# Reading the interface between a minibinder and a glyoxalase

The target is a glyoxalase from an unclassified Roseovarius, possibly a single domain of it: MRIKYLHTMVRVKDLEATQRFFGLLGLKETRRWDNDGGRFTLVFMAPEGQEECPVELTYNWDGDEDLPSDSRHFGHLAYATSNIYDLCQHLMDNGVTINRPPRDGRMAFVRSPDNISVELLQEGDALAPAEPWTSMENIGHW

The starting design is a 74-residue minibinder: GALSPLDRRDLDYFQQLAEPYIEKWRDYFRRTGSPAGAEFDRLADRAYSAGSIEEFVDAYNAMFRLYEDDKRRQ

Folding the sequences together gives this model.
């Protein structure tokens, strides 16, 4: 007997903003279904070359139940990056708060518009510590 | 061309997600005996035998429109 991972689904209240957020991380839309009968939209996003393992964004047109901003239940998604300083700078330039900055050149945390936590990890060895990252403080929690 | 493995997986998933809606509409046409029921059955067959995501979505949306239009006529 075998099992394969397919996708993780998360619910979103602002589909366009969430697609933009994951797009800033480098993910691309791989599939979309606007289901008029069910009044929801599914969007699948994945890094190029990893289309088998998308995040599925579910947008209910008539709204969703409470999506707690600080829920501990889910935890986070995680993605590796070739340069965590460049990615974090790109995110900041586009209005994303860096909740846990990459002070050690290894790891950062950000949140989607609906507060889905995302861990970012430097591929390979940590980058050399550098300003402004070494002096940045945490903002909120992740 | 032929469906890629990812397209086949996504198509299977969409057909699975659609099933409760299609069955709700099928039950409506059976219960009412509507003349549109034969066209609904043809669209449902197309959706489950679709050769592409686009073909599935088109058939699915047509089923929904047929259902909504028929309800307005009663």
């Amino acid at each position: 007997m075998r099992i394969k991972y397919l996708h993780t689904m998360v619910r979103v209240k602002d589909l366009e903003a969430t697609q933009r957020f994951f797009g800033l991380l480098g993910l691309k839309e791989t599939r979309r279904w606007d289901n008029d009968g069910g009044r929801f939209t599914l969007v699948f996003m994945a890094p190029e070359g990893q289309e088998e393992c998308p995040v599925e964004l579910t947008y209910n047109w008539d709204g969703d139940e409470d999506l707690p901003s600080d829920s501990r239940h889910f935890g986070h998604l995680a993605y590796a990056t070739s340069n965590i300083y460049d990615l974090c700078q790109h995110l900041m330039d586009n209005g994303v708060t860096i909740n846990r900055p990459p002070r050690d050149g290894r790891m950062a945390f950000v949140r989607s518009p609906d507060n889905i936590s995302v861990e970012l990890l430097q591929e390979g060895d940590a980058l050399a510590p550098a300003e402004p990252w070494t002096s940045m403080e945490n903002i909120g929690h992740w | 061309g032929a469906l890629s493995p990812l397209d086949r997986r996504d198509l299977d998933y969409f057909q699975q997600l659609a099933e409760p809606y299609i069955e709700k509409w099928r039950d409506y046409f059976r219960r009412t005996g509507s003349p549109a029921g034969a066209e609904f059955d043809r669209l449902a067959d197309r959706a489950y035998s679709a050769g592409s995501i686009e073909e599935f979505v088109d058939a699915y949306n047509a089923m929904f429109r047929l259902y909504e239009d028929d309800k307005r006529r009663q």

Binder helices 1 and 3 lie across the target's strands and neighboring loops. Binder F14, L17, F56, V57 and Y60 gather around target W33, while binder D7 and D10 form salt bridges with target R31.

All structures here are computed, and each verdict rests on a predicted interface score, not a measured affinity. Every mutant is made from the baseline, the best design so far, and compared with it.

## F56E

Binder F56, in helix 3, rests against target W33. What happens when glutamate takes its place?

Prediction: The replacement is harmful, and the mutant cannot be placed reliably on the target. A charged carboxylate is probably a poor partner for the tryptophan ring.

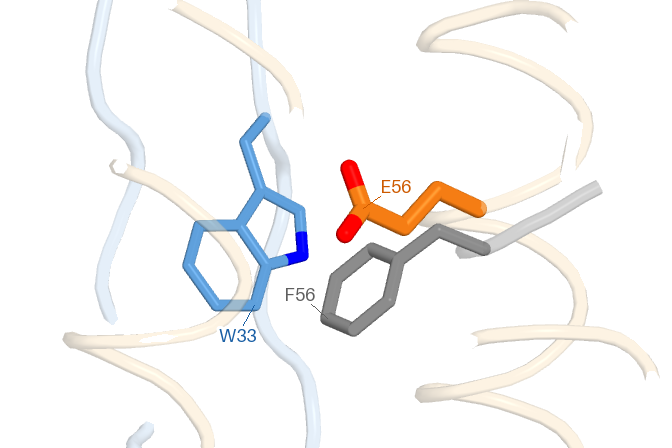
F56E beside target W33, with the old side chain in gray, the new one in orange and target residues in blue. These views use one predicted model apiece and draw its polar contacts as dashes; the text follows the consensus of the predictions, so the two can differ.

## W25Q

Binder W25, in helix 1, covers target loop residue G37. How does glutamine compare?

Prediction: It is inferior by the score. Q25 keeps no lasting hold on the target. Glycine leaves its backbone exposed, and a broad ring likely covers it better than a flexible amide.

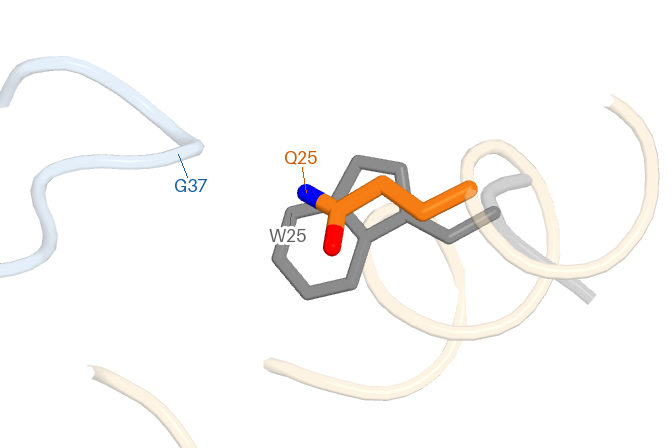
W25Q near target G37.

## D7E

Binder D7, in helix 1, pairs with target R31. What does a longer acid do?

Prediction: Computed affinity decreases, and the binding arrangement becomes uncertain. Since the charge is unchanged, the salt bridge may depend on aspartate's shorter reach.

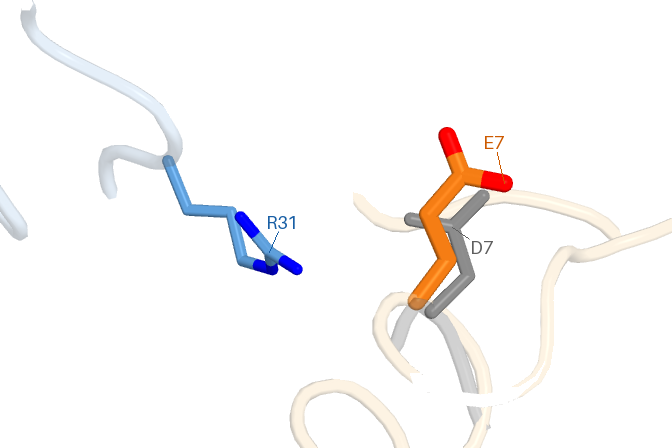
D7E near target R31.

## W25Y

Binder W25 lies over target G37. How does another aromatic residue fare there?

Prediction: Tyrosine is harmful, leaving no trustworthy model of the complex. Together with W25Q, this suggests that the loop suits tryptophan's wide double ring.

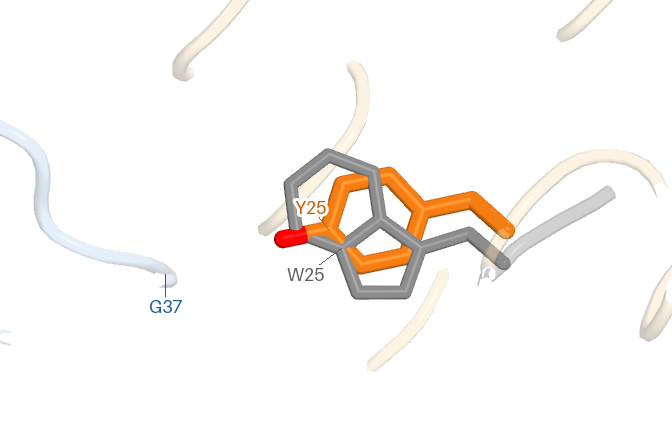
W25Y near target G37.

## A18L

Binder A18, in helix 1, only grazes target W33. What follows from putting leucine here?

Prediction: Expected affinity decreases sharply. The mutant's position is unresolved, but the larger side chain may crowd the residues around target W33.

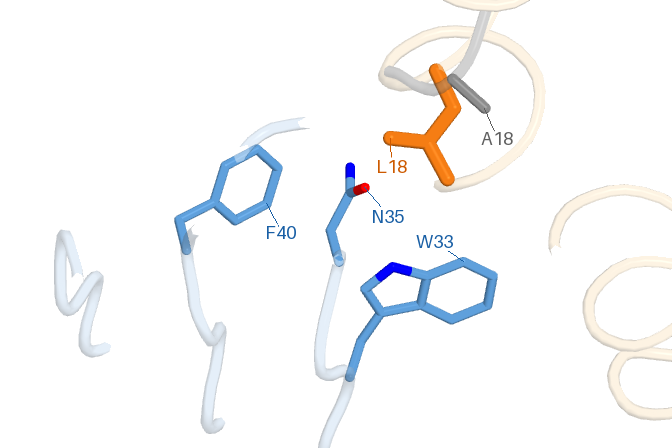
A18L with target W33, N35 and F40.

## A18R

Binder A18 sits just within reach of target W33. What about a long, positively charged arginine?

Prediction: This replacement is very harmful, again with no dependable pose. Leucine and arginine differ in chemistry but both outsize alanine, so limited room is the likeliest explanation.

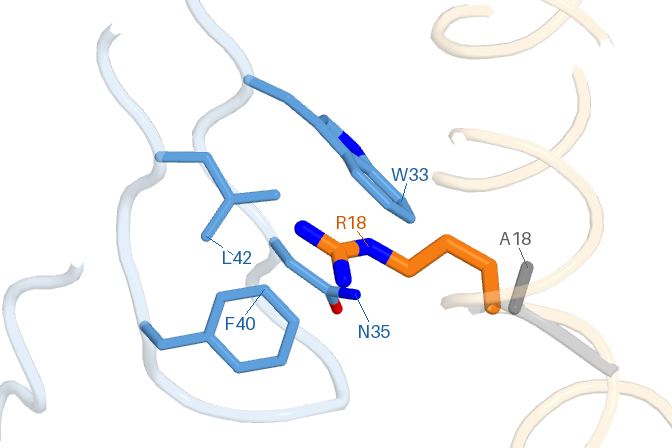
A18R, laid onto the baseline's pose, with target W33, N35, F40 and L42.

## Y21N

Binder Y21, in helix 1, lies against target G37, G38 and F40. How does asparagine perform?

Prediction: The mutant is far inferior, and its docking is uncertain. A short amide presumably cannot span both the glycine loop and the phenylalanine as tyrosine does.

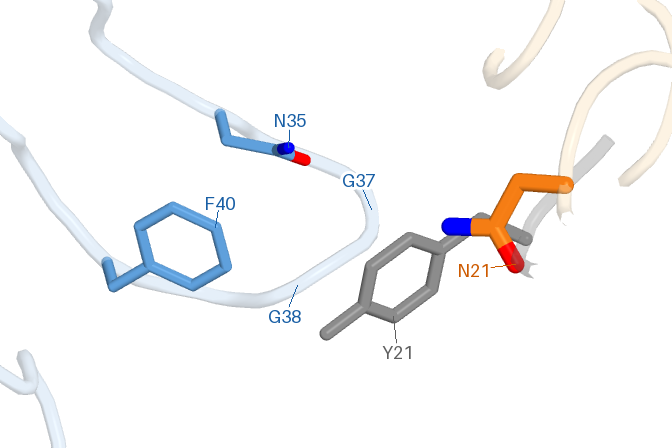
Y21N with target N35, G37, G38 and F40.

## V57I

Binder V57, in helix 3, touches target W33. What does one more carbon do?

Prediction: Modelled affinity increases, and V57I enters the baseline. I57 still meets target W33, and binder D10 now also nestles against target R31. Isoleucine probably fills the space beside the ring more fully while keeping valine's nonpolar, branched character.

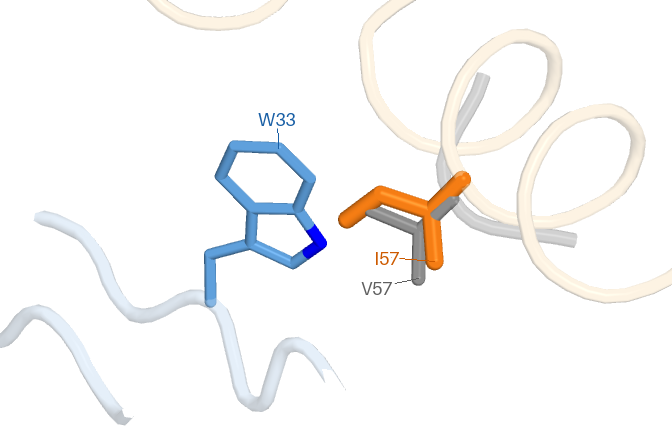
V57I beside target W33.

## D10Y

Binder D10, in helix 1, leans on target R31 and forms a salt bridge with it. What comes of exchanging the acid for tyrosine?

Prediction: The exchange is helpful, so the baseline becomes V57I + D10Y. Y10 hydrogen-bonds to target T30 and lies against target R31 and F44, while binder E54 picks up a salt bridge to that arginine. The ring seems to add buried surface, with E54 making up for the lost charge pair.

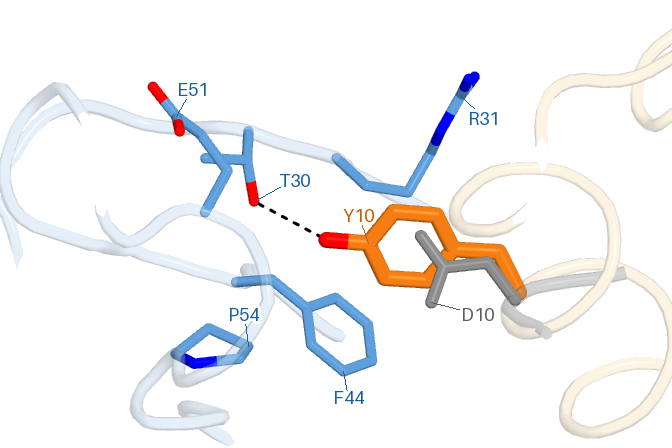
D10Y with target T30, R31, F44, E51 and P54.

## I53V

Binder I53, in helix 3, sits against target R31. What is the effect of trimming it to valine?

Prediction: The replacement is harmless but brings no clear gain, and the baseline keeps I53. V53 still reaches target R31, so the extra carbon appears dispensable.

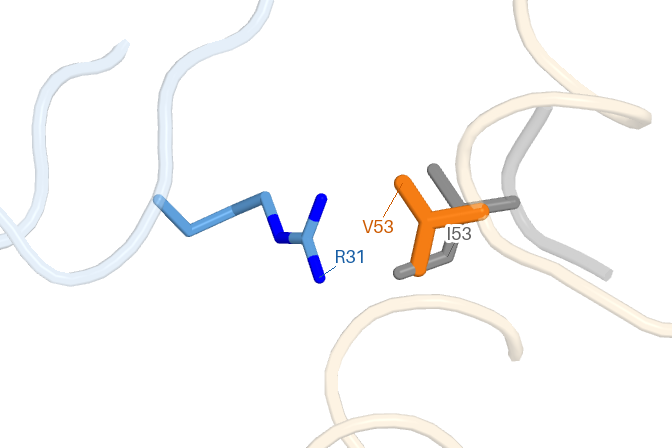
I53V beside target R31.

## F56E revisited

Binder F56 still contacts target W33. How does glutamate fare in the current baseline?

Prediction: Computed affinity decreases steeply. Binder E56 makes no persistent contact, and binder Y60 loses both its packing and its hydrogen bond with target N35. The phenylalanine may therefore help position its neighbor as well as cover the tryptophan.

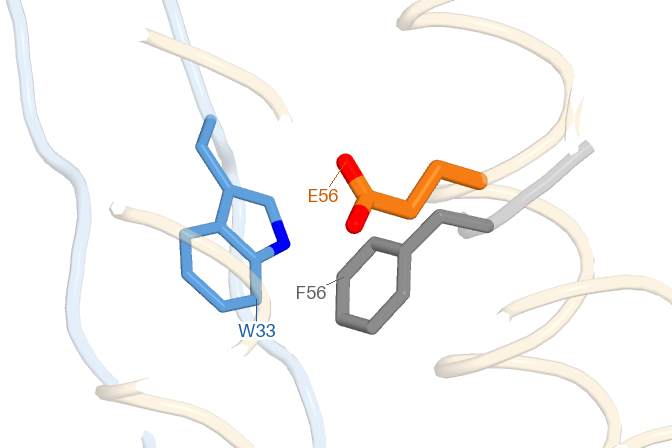
F56E in the current baseline, near target W33.

## R9K

Binder R9, in helix 1, touches target L6 and E52 and hydrogen-bonds to the latter's backbone. How does lysine compare?

Prediction: Lysine is inferior by the score. K9 touches target L6 and bonds to its backbone instead, leaving target E52. Positive charge alone seems insufficient, and arginine's longer, forked tip probably bridges the two loops better.

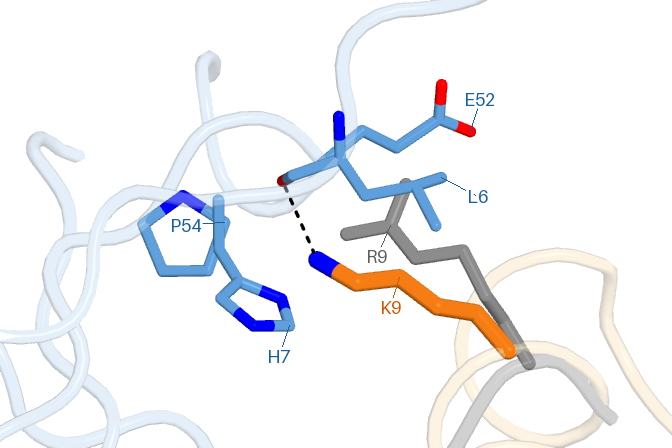
R9K with target L6, H7, E52 and P54.

## Y10W

Binder Y10 bonds to target T30 and rests on target R31 and F44. What does a larger ring do?

Prediction: Tryptophan is strongly harmful. W10 keeps target R31 and F44 and adds target P54, and binder L6 reaches target E52, but the T30 hydrogen bond disappears. Tyrosine's advantage over both aspartate and tryptophan may lie in combining a ring with a well-placed hydroxyl.

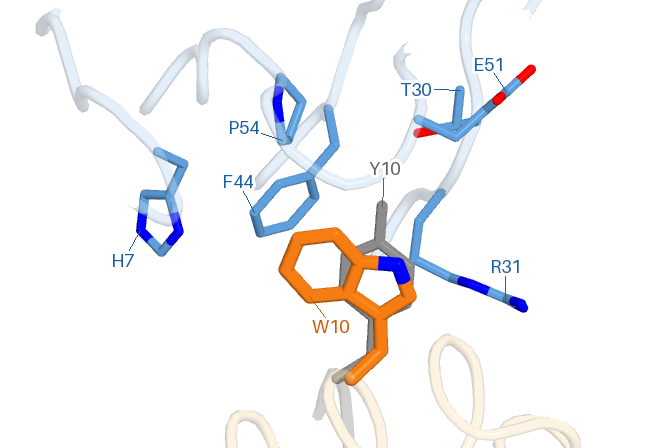
Y10W with target H7, T30, R31, F44, E51 and P54.

## L6F

Binder L6, in helix 1, meets target loop residue E51. What happens with phenylalanine?

Prediction: Expected affinity decreases greatly. F6 touches both target E51 and E52, but binder E54 loses its salt bridge to target R31. The rigid ring may shift the binder enough to break that pair.

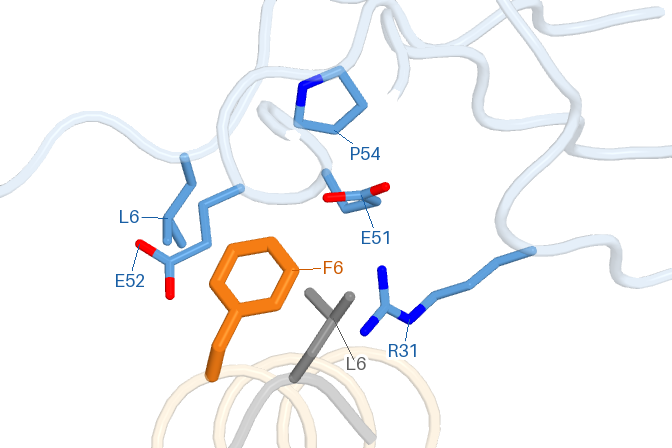
L6F with target L6, R31, E51, E52 and P54.

## A36E

Binder A36, in helix 2, has no regular partner on the target. What does a negative charge do here?

Prediction: The score is essentially unchanged, and A36 stays. E36 also remains clear of the target, which probably explains the tolerance.

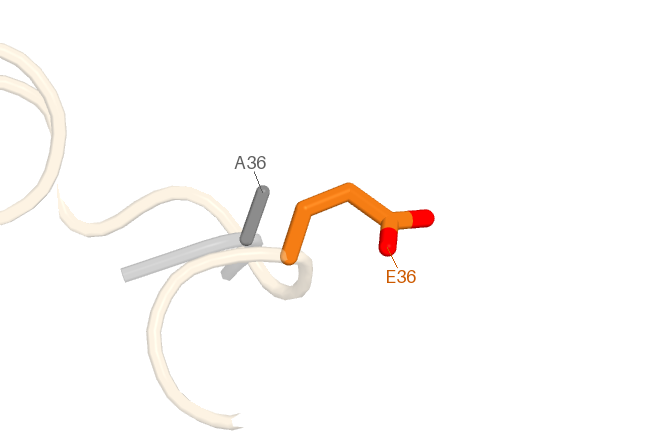
A36E, with no target residue close enough to draw.

## R9G

Binder R9 links target L6 and E52. What follows from removing its side chain?

Prediction: Glycine is very harmful. G9 falls out of contact, and binder Y13 loses target H7 and F44. Binder Y10 switches its hydrogen bond from target T30 to H7, while binder L6 gains target R31 and E52. Arginine likely anchors this stretch, and glycine may also loosen the helix.

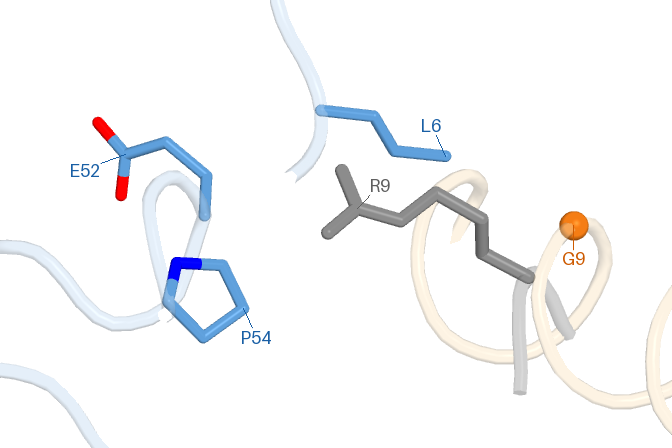
R9G with target L6, E52 and P54.

## N61D

Binder N61, in helix 3, makes no sustained contact with the target. How does aspartate fare?

Prediction: The mutant is superior by the score and becomes the baseline. D61 makes no sustained contact either, so the contacts do not explain the gain.

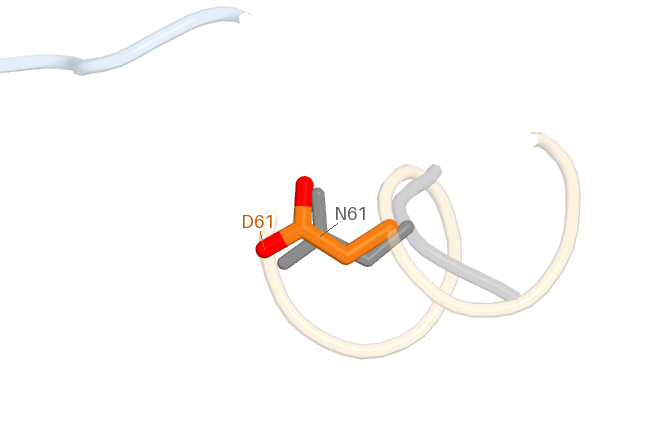
N61D, with no target residue near enough to show.

## The resulting design

The best design is V57I + D10Y + N61D, far superior to the start by the score and with a confidently predicted interface: GALSPLDRRYLDYFQQLAEPYIEKWRDYFRRTGSPAGAEFDRLADRAYSAGSIEEFIDAYDAMFRLYEDDKRRQ

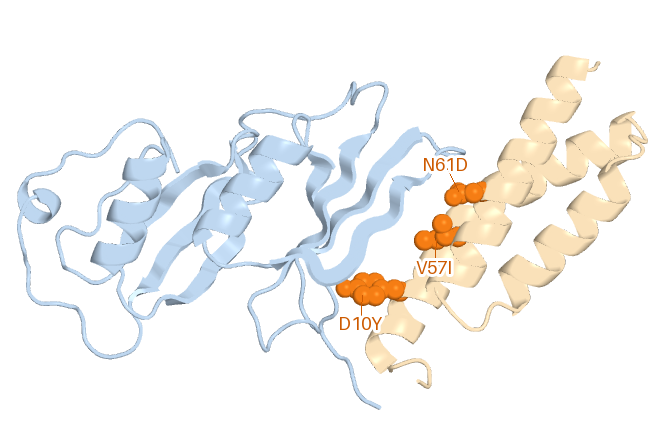
The final complex, with the target in pale blue, the binder in pale orange and the replaced side chains as orange spheres.

## What this target wants

The predictions favor a close-fitting nonpolar surround for target W33, with binder F56 and I57 alongside F14, L17 and Y60, and a small alanine at binder position 18. Over the target's glycine loop, they favor the broad rings of binder Y21 and W25.

Around target R31, they favor the short acid D7, tyrosine at binder position 10, and isoleucine or valine at 53. The neighboring target loops suit binder L6 and R9. Away from direct contact, aspartate is preferred at binder position 61, for reasons unknown.

The predictions argue against an acid at binder position 56, bulk at 18, larger rings at 6 and 10, and smaller side chains at 9, 21 and 25. Keeping the charge or touching more residues is no guarantee of a better score when an existing hydrogen bond or salt bridge is lost.